Fitting a nanobody to an activator of HSP90 ATPase

A surface that sets greasy helical side chains beside glycine-rich loops poses a double problem: a binder must cover the former while finding some purchase on the latter, which offer little but backbone. This activator of HSP90 ATPase from Micromonosporaceae presented such a site. All structures and changes in binding described here were computed, and none was measured at the bench.

The target sequence, possibly one domain of the protein: MTDEEMTFRELDIVRVFEAPRELLWRAWTDPNQICKWWGPAGMHTPRSSVEIDLRPGGTFRVTMVADADGTEYPSDMRFTRLEEPSLLEFEWDGQRGLGAGKSTITFVDLGDGRTEMTNHYAGYLTDMIQSFMVVGSNQQFDKLGKFLTPGSGRPDR

The starting nanobody: QVQLVESGGGSVQPGGSLRLSCVVSGYTLSLGIYGWFRQVPGKGLEWVSGIFVVIDSTYYADSVKGRFTISQDNAKNTVYLQMNSLKPEDTAMYYCAAPRLYTSSRRPRYYWGKGTQVTVSS

In silico complex, binder last:
């Protein structure tokens, strides 16, 4: 039996949020905020697991924990490009059944208090892993949307 | 030591149903991820469905959405694929797979079963 072959793929996940780019930037880059929305439905991210050194080449580490049984899923990433408040890029080496990849997150001001966020993924995927990533990313961004809703408990500056 | 044993294949007419089972043993460093794949002779391997059991999340290829359902019974270490509204193009050898925890950065490796044949014909 031949293993499923990873191929290099690129894809976009595009979401519109009822928040200005500056709030989205902080939601992604403040360790006290990202821990509140990171991970698919059914997982949480303890604040103590978040390590962010916000500079090109800096550390971006988080650990997702399954709500049901406490299983830990660490992610060890690094920033590559940062253009506040419009572009955040990070990458990871392949590990734990996942291929190497890079995400470029862009934030575009729509001019009416809303922001269009694009997650551009480029990396090595199989069909199965791609399906898991797309579904999980959208669940995670649903949580981001809830976090950005006024009165959600997010820290302001 | 990791074994994945599929069963439940067979012959059925178009529109029929089959339920595949995959009994899992020895998978002690489990990621909680299982997949079903299929292969038509002379064609490449096609991913069919996946499950992330720790959050009970299921995933499907477009070609089977609405017709196939993946599920698991943790007490029996078994993953299932319920196949409804079967079509002749679903004819294939079906394999259960689980990713290996310590894979290379470029090629994820899977543990594979030996497969179970599904044949859909009039």
């Amino acid at each position: 039996m031949t293993d499923e072959e990873m191929t290099f793929r690129e894809l976009d996940i595009v979401r519109v949020f009822e928040a200005p780019r500056e709030l989205l930037w902080r939601a992604w880059t403040d360790p006290n905020q990202i821990c509140k929305w990171w991970g698919p439905a059914g997982m949480h991210t303890p604040r103590s697991s978040v390590e962010i050194d916000l500079r090109p080449g800096g550390t971006f580490r988080v650990t997702m924990v399954a709500d049901a049984d406490g299983t830990e899923y660490p992610s060890d990433m690094r920033f590559t490009r940062l253009e506040e408040p419009s572009l955040l890029e990070f990458e990871w080496d392949g590990q734990r059944g996942l291929g190497a990849g890079k995400s470029t997150i862009t934030f575009v001001d729509l001019g009416d208090g809303r922001t269009e966020m694009t997650n551009h993924y480029a990396g090595y995927l199989t069909d199965m892993i791609q399906s898991f990533m797309v579904v999980g990313s959208n669940q995670q961004f649903d949580k981001l949307g809830k976090f950005l809703t006024p009165g959600s408990g997010r820290p302001d500056r | 030591q990791v074994q994945l044993v599929e069963s439940g294949g067979g012959s059925v007419q178009p529109g029929g149903s089959l339920r595949l089972s995959c009994v899992v043993s020895g998978y002690t460093l489990s990621l909680g991820i299982y997949g079903w794949f299929r292969q038509v002779p002379g064609k490449g391997l096609e991913w069919v469905s996946g499950i992330f059991v720790v959050i009970d999340s299921t995933y499907y290829a477009d070609s089977v959405k609405g017709r196939f359902t993946i599920s698991q019974d943790n007490a029996k270490n078994t993953v299932y694929l319920q196949m409804n509204s079967l079509k002749p193009e679903d004819t294939a050898m079906y394999y259960c797979a689980a990713p290996r925890l310590y894979t290379s950065s470029r090629r994820p490796r899977y543990y594979w079963g030996k497969g179970t044949q599904v044949t859909v014909s009039s």

Residues are numbered sequentially along each chain, not by an antibody scheme. Each mutant was made from the best design so far, called the baseline, and compared with it.

The first mutant carried G35S, at a CDR1 glycine that grazed the target's M128. Predicted binding dropped sharply. Serine made no better contact, and the binder's F37 lost M128 while its V54 lost Y73. There may have been no room here for even a small side chain.

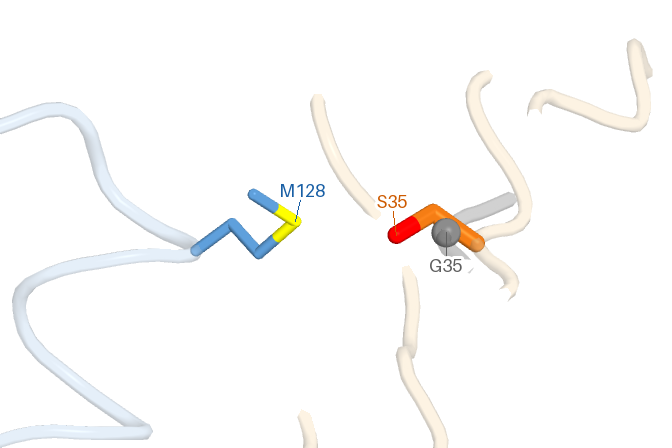
G35S beside the target's M128, with the old side chain gray, the new one orange and target residues blue. Throughout, dashed lines are the polar contacts of just the one model drawn; the description keeps to bonds found in a majority of the models.

In CDR2, I55S replaced an isoleucine resting on the target's P40, G42 and M43. This variant probably bound much worse, and no reliable complex emerged. A short, polar serine presumably could not cover that largely nonpolar loop.

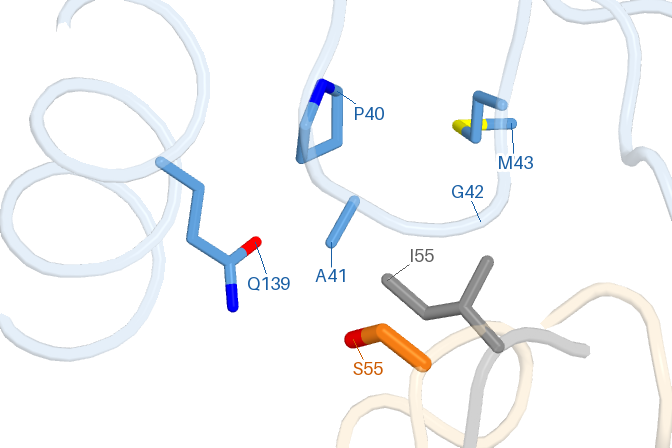
I55S with target residues P40, A41, G42, M43 and Q139.

Y59H changed a CDR2 tyrosine lying against S131, F132 and V135 of the target helix. Here modelled binding improved, and H59 entered the baseline. Histidine kept those neighbors and added a hydrogen bond to S131, a plausible source of the gain, although the binder's I33 slipped off F132.

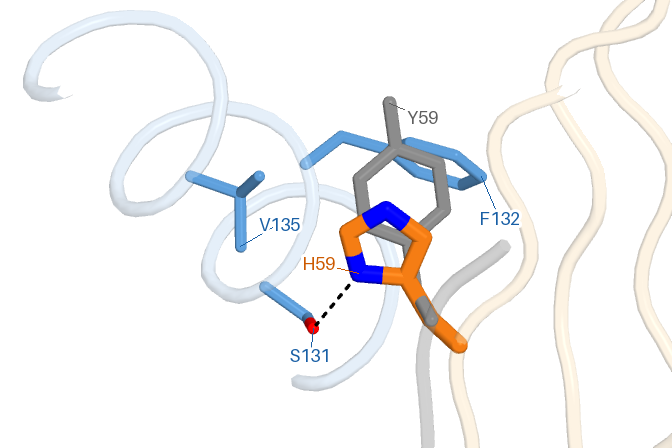
Y59H with target residues S131, F132 and V135.

S105Y was tried at a CDR3 serine that only brushed the target's G94, and computed binding fell. The ring found no real partner, and the binder's R106 stopped packing against A100, despite gains elsewhere. The extra bulk may have disturbed the loop.

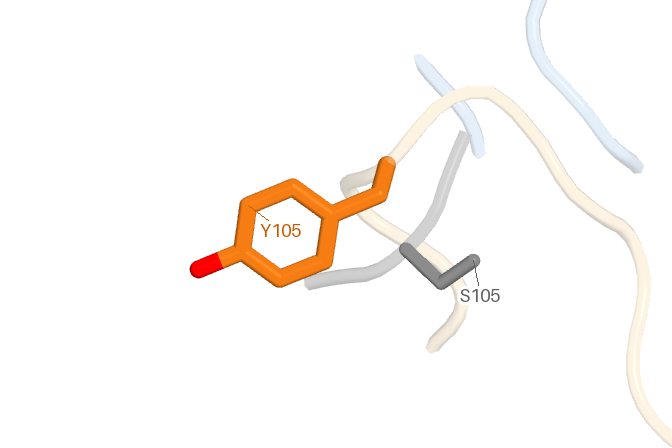
S105Y, with no target residue near enough to draw.

Next door, R106K altered an arginine that leaned on the target's A100 and shared a backbone hydrogen bond with it. The variant was expected to bind about equally and was not kept. Lysine preserved both interactions and reached the target's Y124, suggesting that either long, flexible cation could serve.

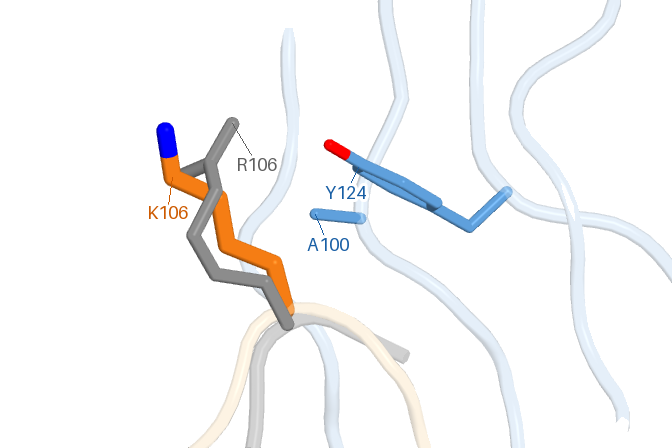
R106K with target residues A100 and Y124.

One mutant combined G50I, R100N and Y110T. In the baseline, G50 skimmed the target's M128 and F132, R100 bonded to G97 through the backbone, and Y110 lay on T126 and M128, hydrogen-bonding to the former. Predicted binding became far worse, with no dependable pose. Crowding at 50 or loss of the ring at 110 could have contributed, but the swaps could not be separated.

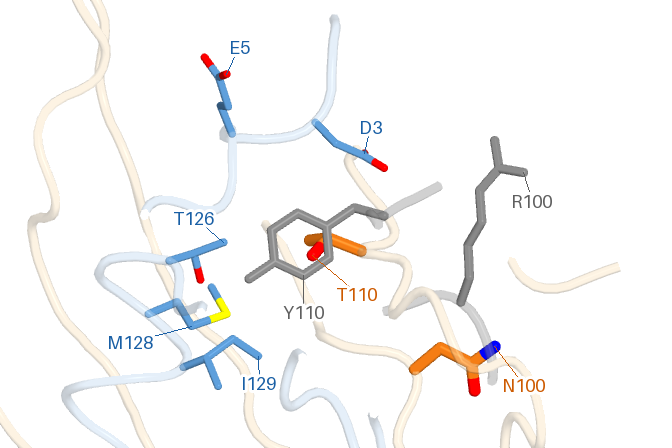
Y110T and R100N with target residues D3, E5, T126, M128 and I129.

R106F put an aromatic ring in place of the arginine bound to the target's A100. Binding fell steeply in the model. Phenylalanine held no stable contact, the binder's L101 lost its backbone bond to R96, and its R107 left Y124. Since lysine had been tolerated, a rigid, uncharged ring probably upset the way CDR3 lay on the target.

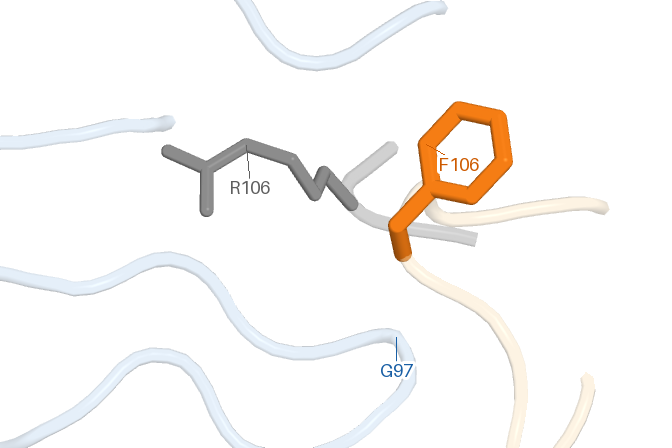
R106F near the target's G97, with the old binder laid onto the new pose.

T103E placed an acid where a CDR3 threonine had scarcely met the target's G94. This variant was predicted to bind better and became the baseline. Glutamate itself made hardly more contact, but the binder's I33, P99 and L101 settled onto F132, M128 and R96 respectively, while some other contacts lapsed. Attraction to the target's nearby R96 was conceivable, though no salt bridge appeared and the cause remained uncertain.

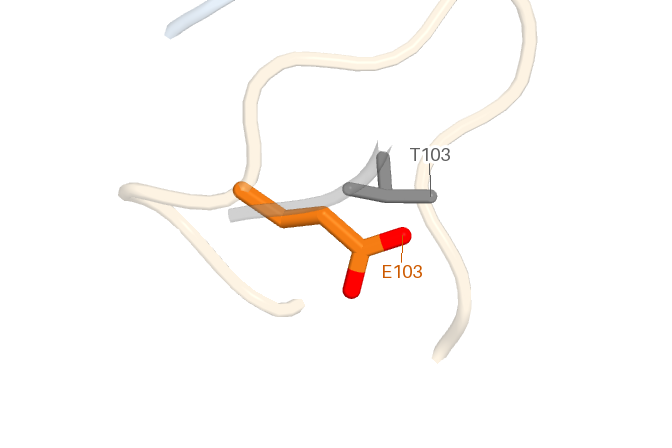
T103E, with no target residue near enough to draw.

L31W, P108S and Y110I came together. L31 had touched the target's T71 and made a backbone hydrogen bond to Y73, P108 had nestled against M6, L98 and G99, and Y110 had held T126 and M128. For this combination, computed binding worsened greatly and the complex could not be placed with confidence. Three contacting residues changed at once, so none could be blamed individually.

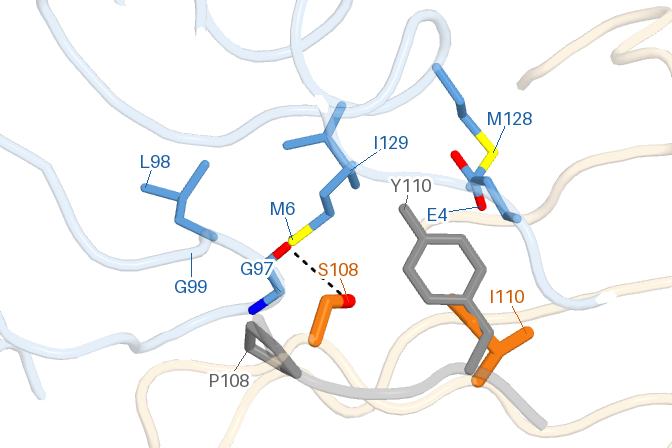
P108S and Y110I with target residues including M6, L98, G99 and M128.

P99L was tried at a CDR3 proline touching the target's G97 and M128. Predicted binding held steady, and proline stayed. Leucine exchanged M128 for I129, which the binder's P108 also reached, but its L101 lost hold of R96. Gains and losses apparently cancelled.

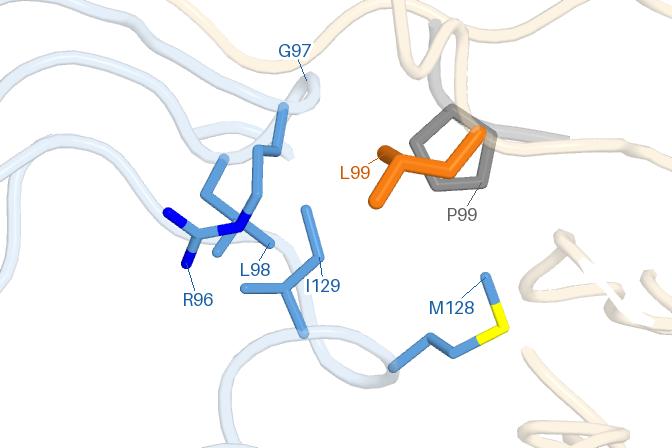
P99L with target residues R96, G97, L98, M128 and I129.

S104K lengthened another serine at the fringe of the target's G94. The variant probably bound about as well as the baseline, which was retained. Lysine formed a salt bridge with the target's D76, but such pairs often repay little more than the cost of shedding water and fixing a flexible chain.

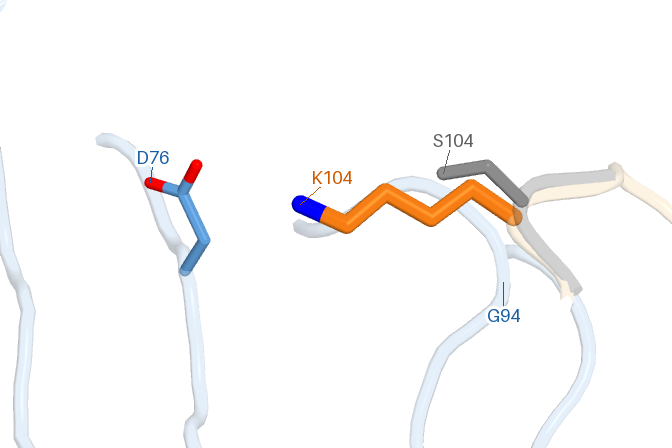
S104K with target residues D76 and G94.

Y110K changed only the tyrosine that covered the target's T126 and M128. This time modelled binding became much weaker. Lysine merely brushed D3, E4 and T126, the hydrogen bond vanished, and the binder's W47 withdrew from D127 and S131. Nearby acids evidently could not make up for the ring, which was also missing from both earlier mutants at this position.

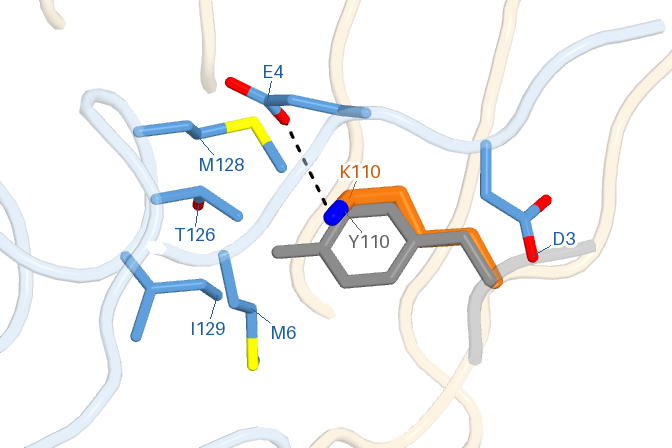
Y110K with target residues D3, E4, M6, T126, M128 and I129.

Another mutant joined I33L, H59Y and R106K. I33 had rested on the target's M128 and F132, H59 had hydrogen-bonded to S131, and R106 had held A100. Predicted binding rose, and all three swaps passed into the baseline. L33 extended its reach to L98 and I129, Y59 kept the helix contacts without the hydrogen bond, and K106 kept its backbone bond while packing on Y124. Fuller nonpolar packing by leucine was an attractive explanation, since lysine alone had been neutral and histidine had earlier outdone tyrosine, but no mutant isolated it.

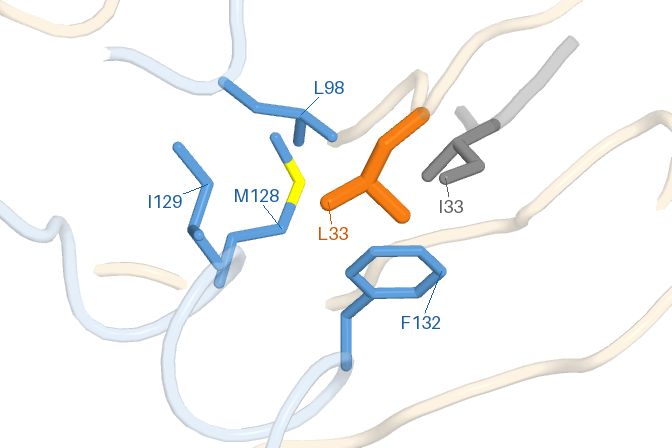
I33L with target residues L98, M128, I129 and F132.

G35E, E103T and S105A were then tried together, at positions only lightly touching the target: G35 near M128, E103 near G94 to R96, and S105 near G94, G99 and A100. Computed binding dropped heavily, and no trustworthy pose was found. Both filling position 35 and removing the acid at 103 ran against earlier results, though their shares were unknown.

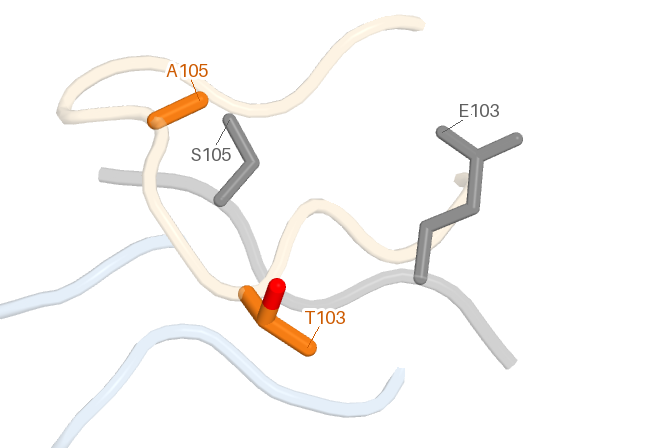
E103T and S105A, with the variant laid onto the earlier design's pose and no target residue near enough to draw.

S105R enlarged that same serine beside the target's G94, G99 and A100. The variant was expected to bind worse and was set aside. Arginine only skirted the target loop, while the binder's L33 lost L98 and I129. As with tyrosine, a large side chain here seemed to shift contacts elsewhere without earning any firm ones itself.

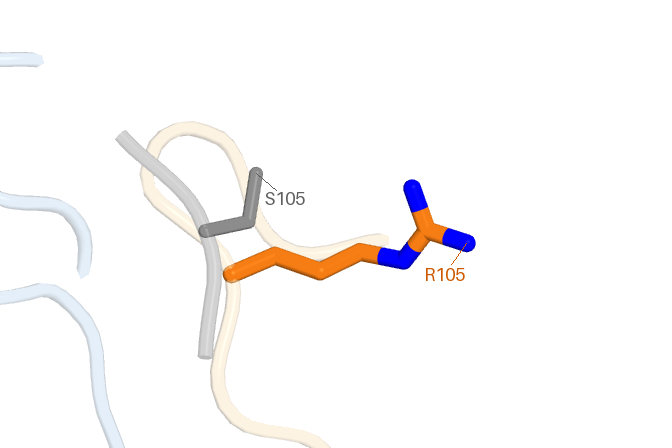
S105R, with no target residue near enough to draw.

The best design overall differed from the start by I33L, T103E and R106K, position 59 having returned to tyrosine. It was predicted to bind far better than the starting nanobody, with a confidently modelled interface.

Its sequence: QVQLVESGGGSVQPGGSLRLSCVVSGYTLSLGLYGWFRQVPGKGLEWVSGIFVVIDSTYYADSVKGRFTISQDNAKNTVYLQMNSLKPEDTAMYYCAAPRLYESSKRPRYYWGKGTQVTVSS

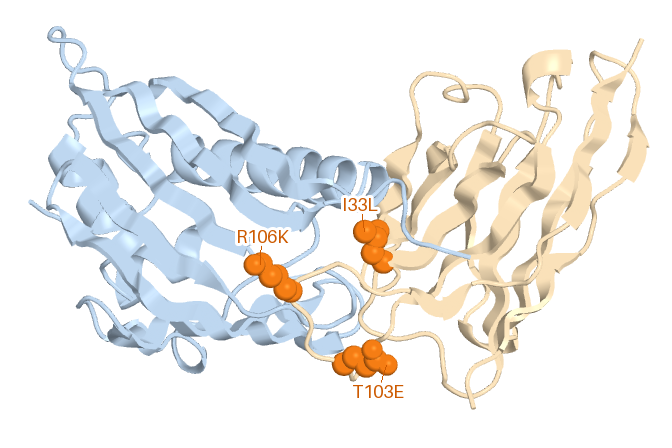
The final complex, with the target pale blue, the binder pale orange and side chains that differ from the start as orange spheres.

The predictions favored nonpolar cover for the target helix around M128 and F132, supplied by the binder's L33, F37, W47 and F52, with histidine or tyrosine at 59. They favored tyrosine at binder position 110, over the target's T126 and M128, and a hydrophobic side chain at 55, against M43. Along the target's glycine-rich loop, the preferred CDR3 made backbone hydrogen bonds to G97 and A100, with arginine or lysine at 106, glutamate at 103 and P108 tucked among nonpolar neighbors.

They disfavored replacing the binder's G35, shrinking 55 to a polar stub, putting bulk at 105 or a ring at 106, and trading Y110 for a charge. A new salt bridge at the rim brought no predicted benefit.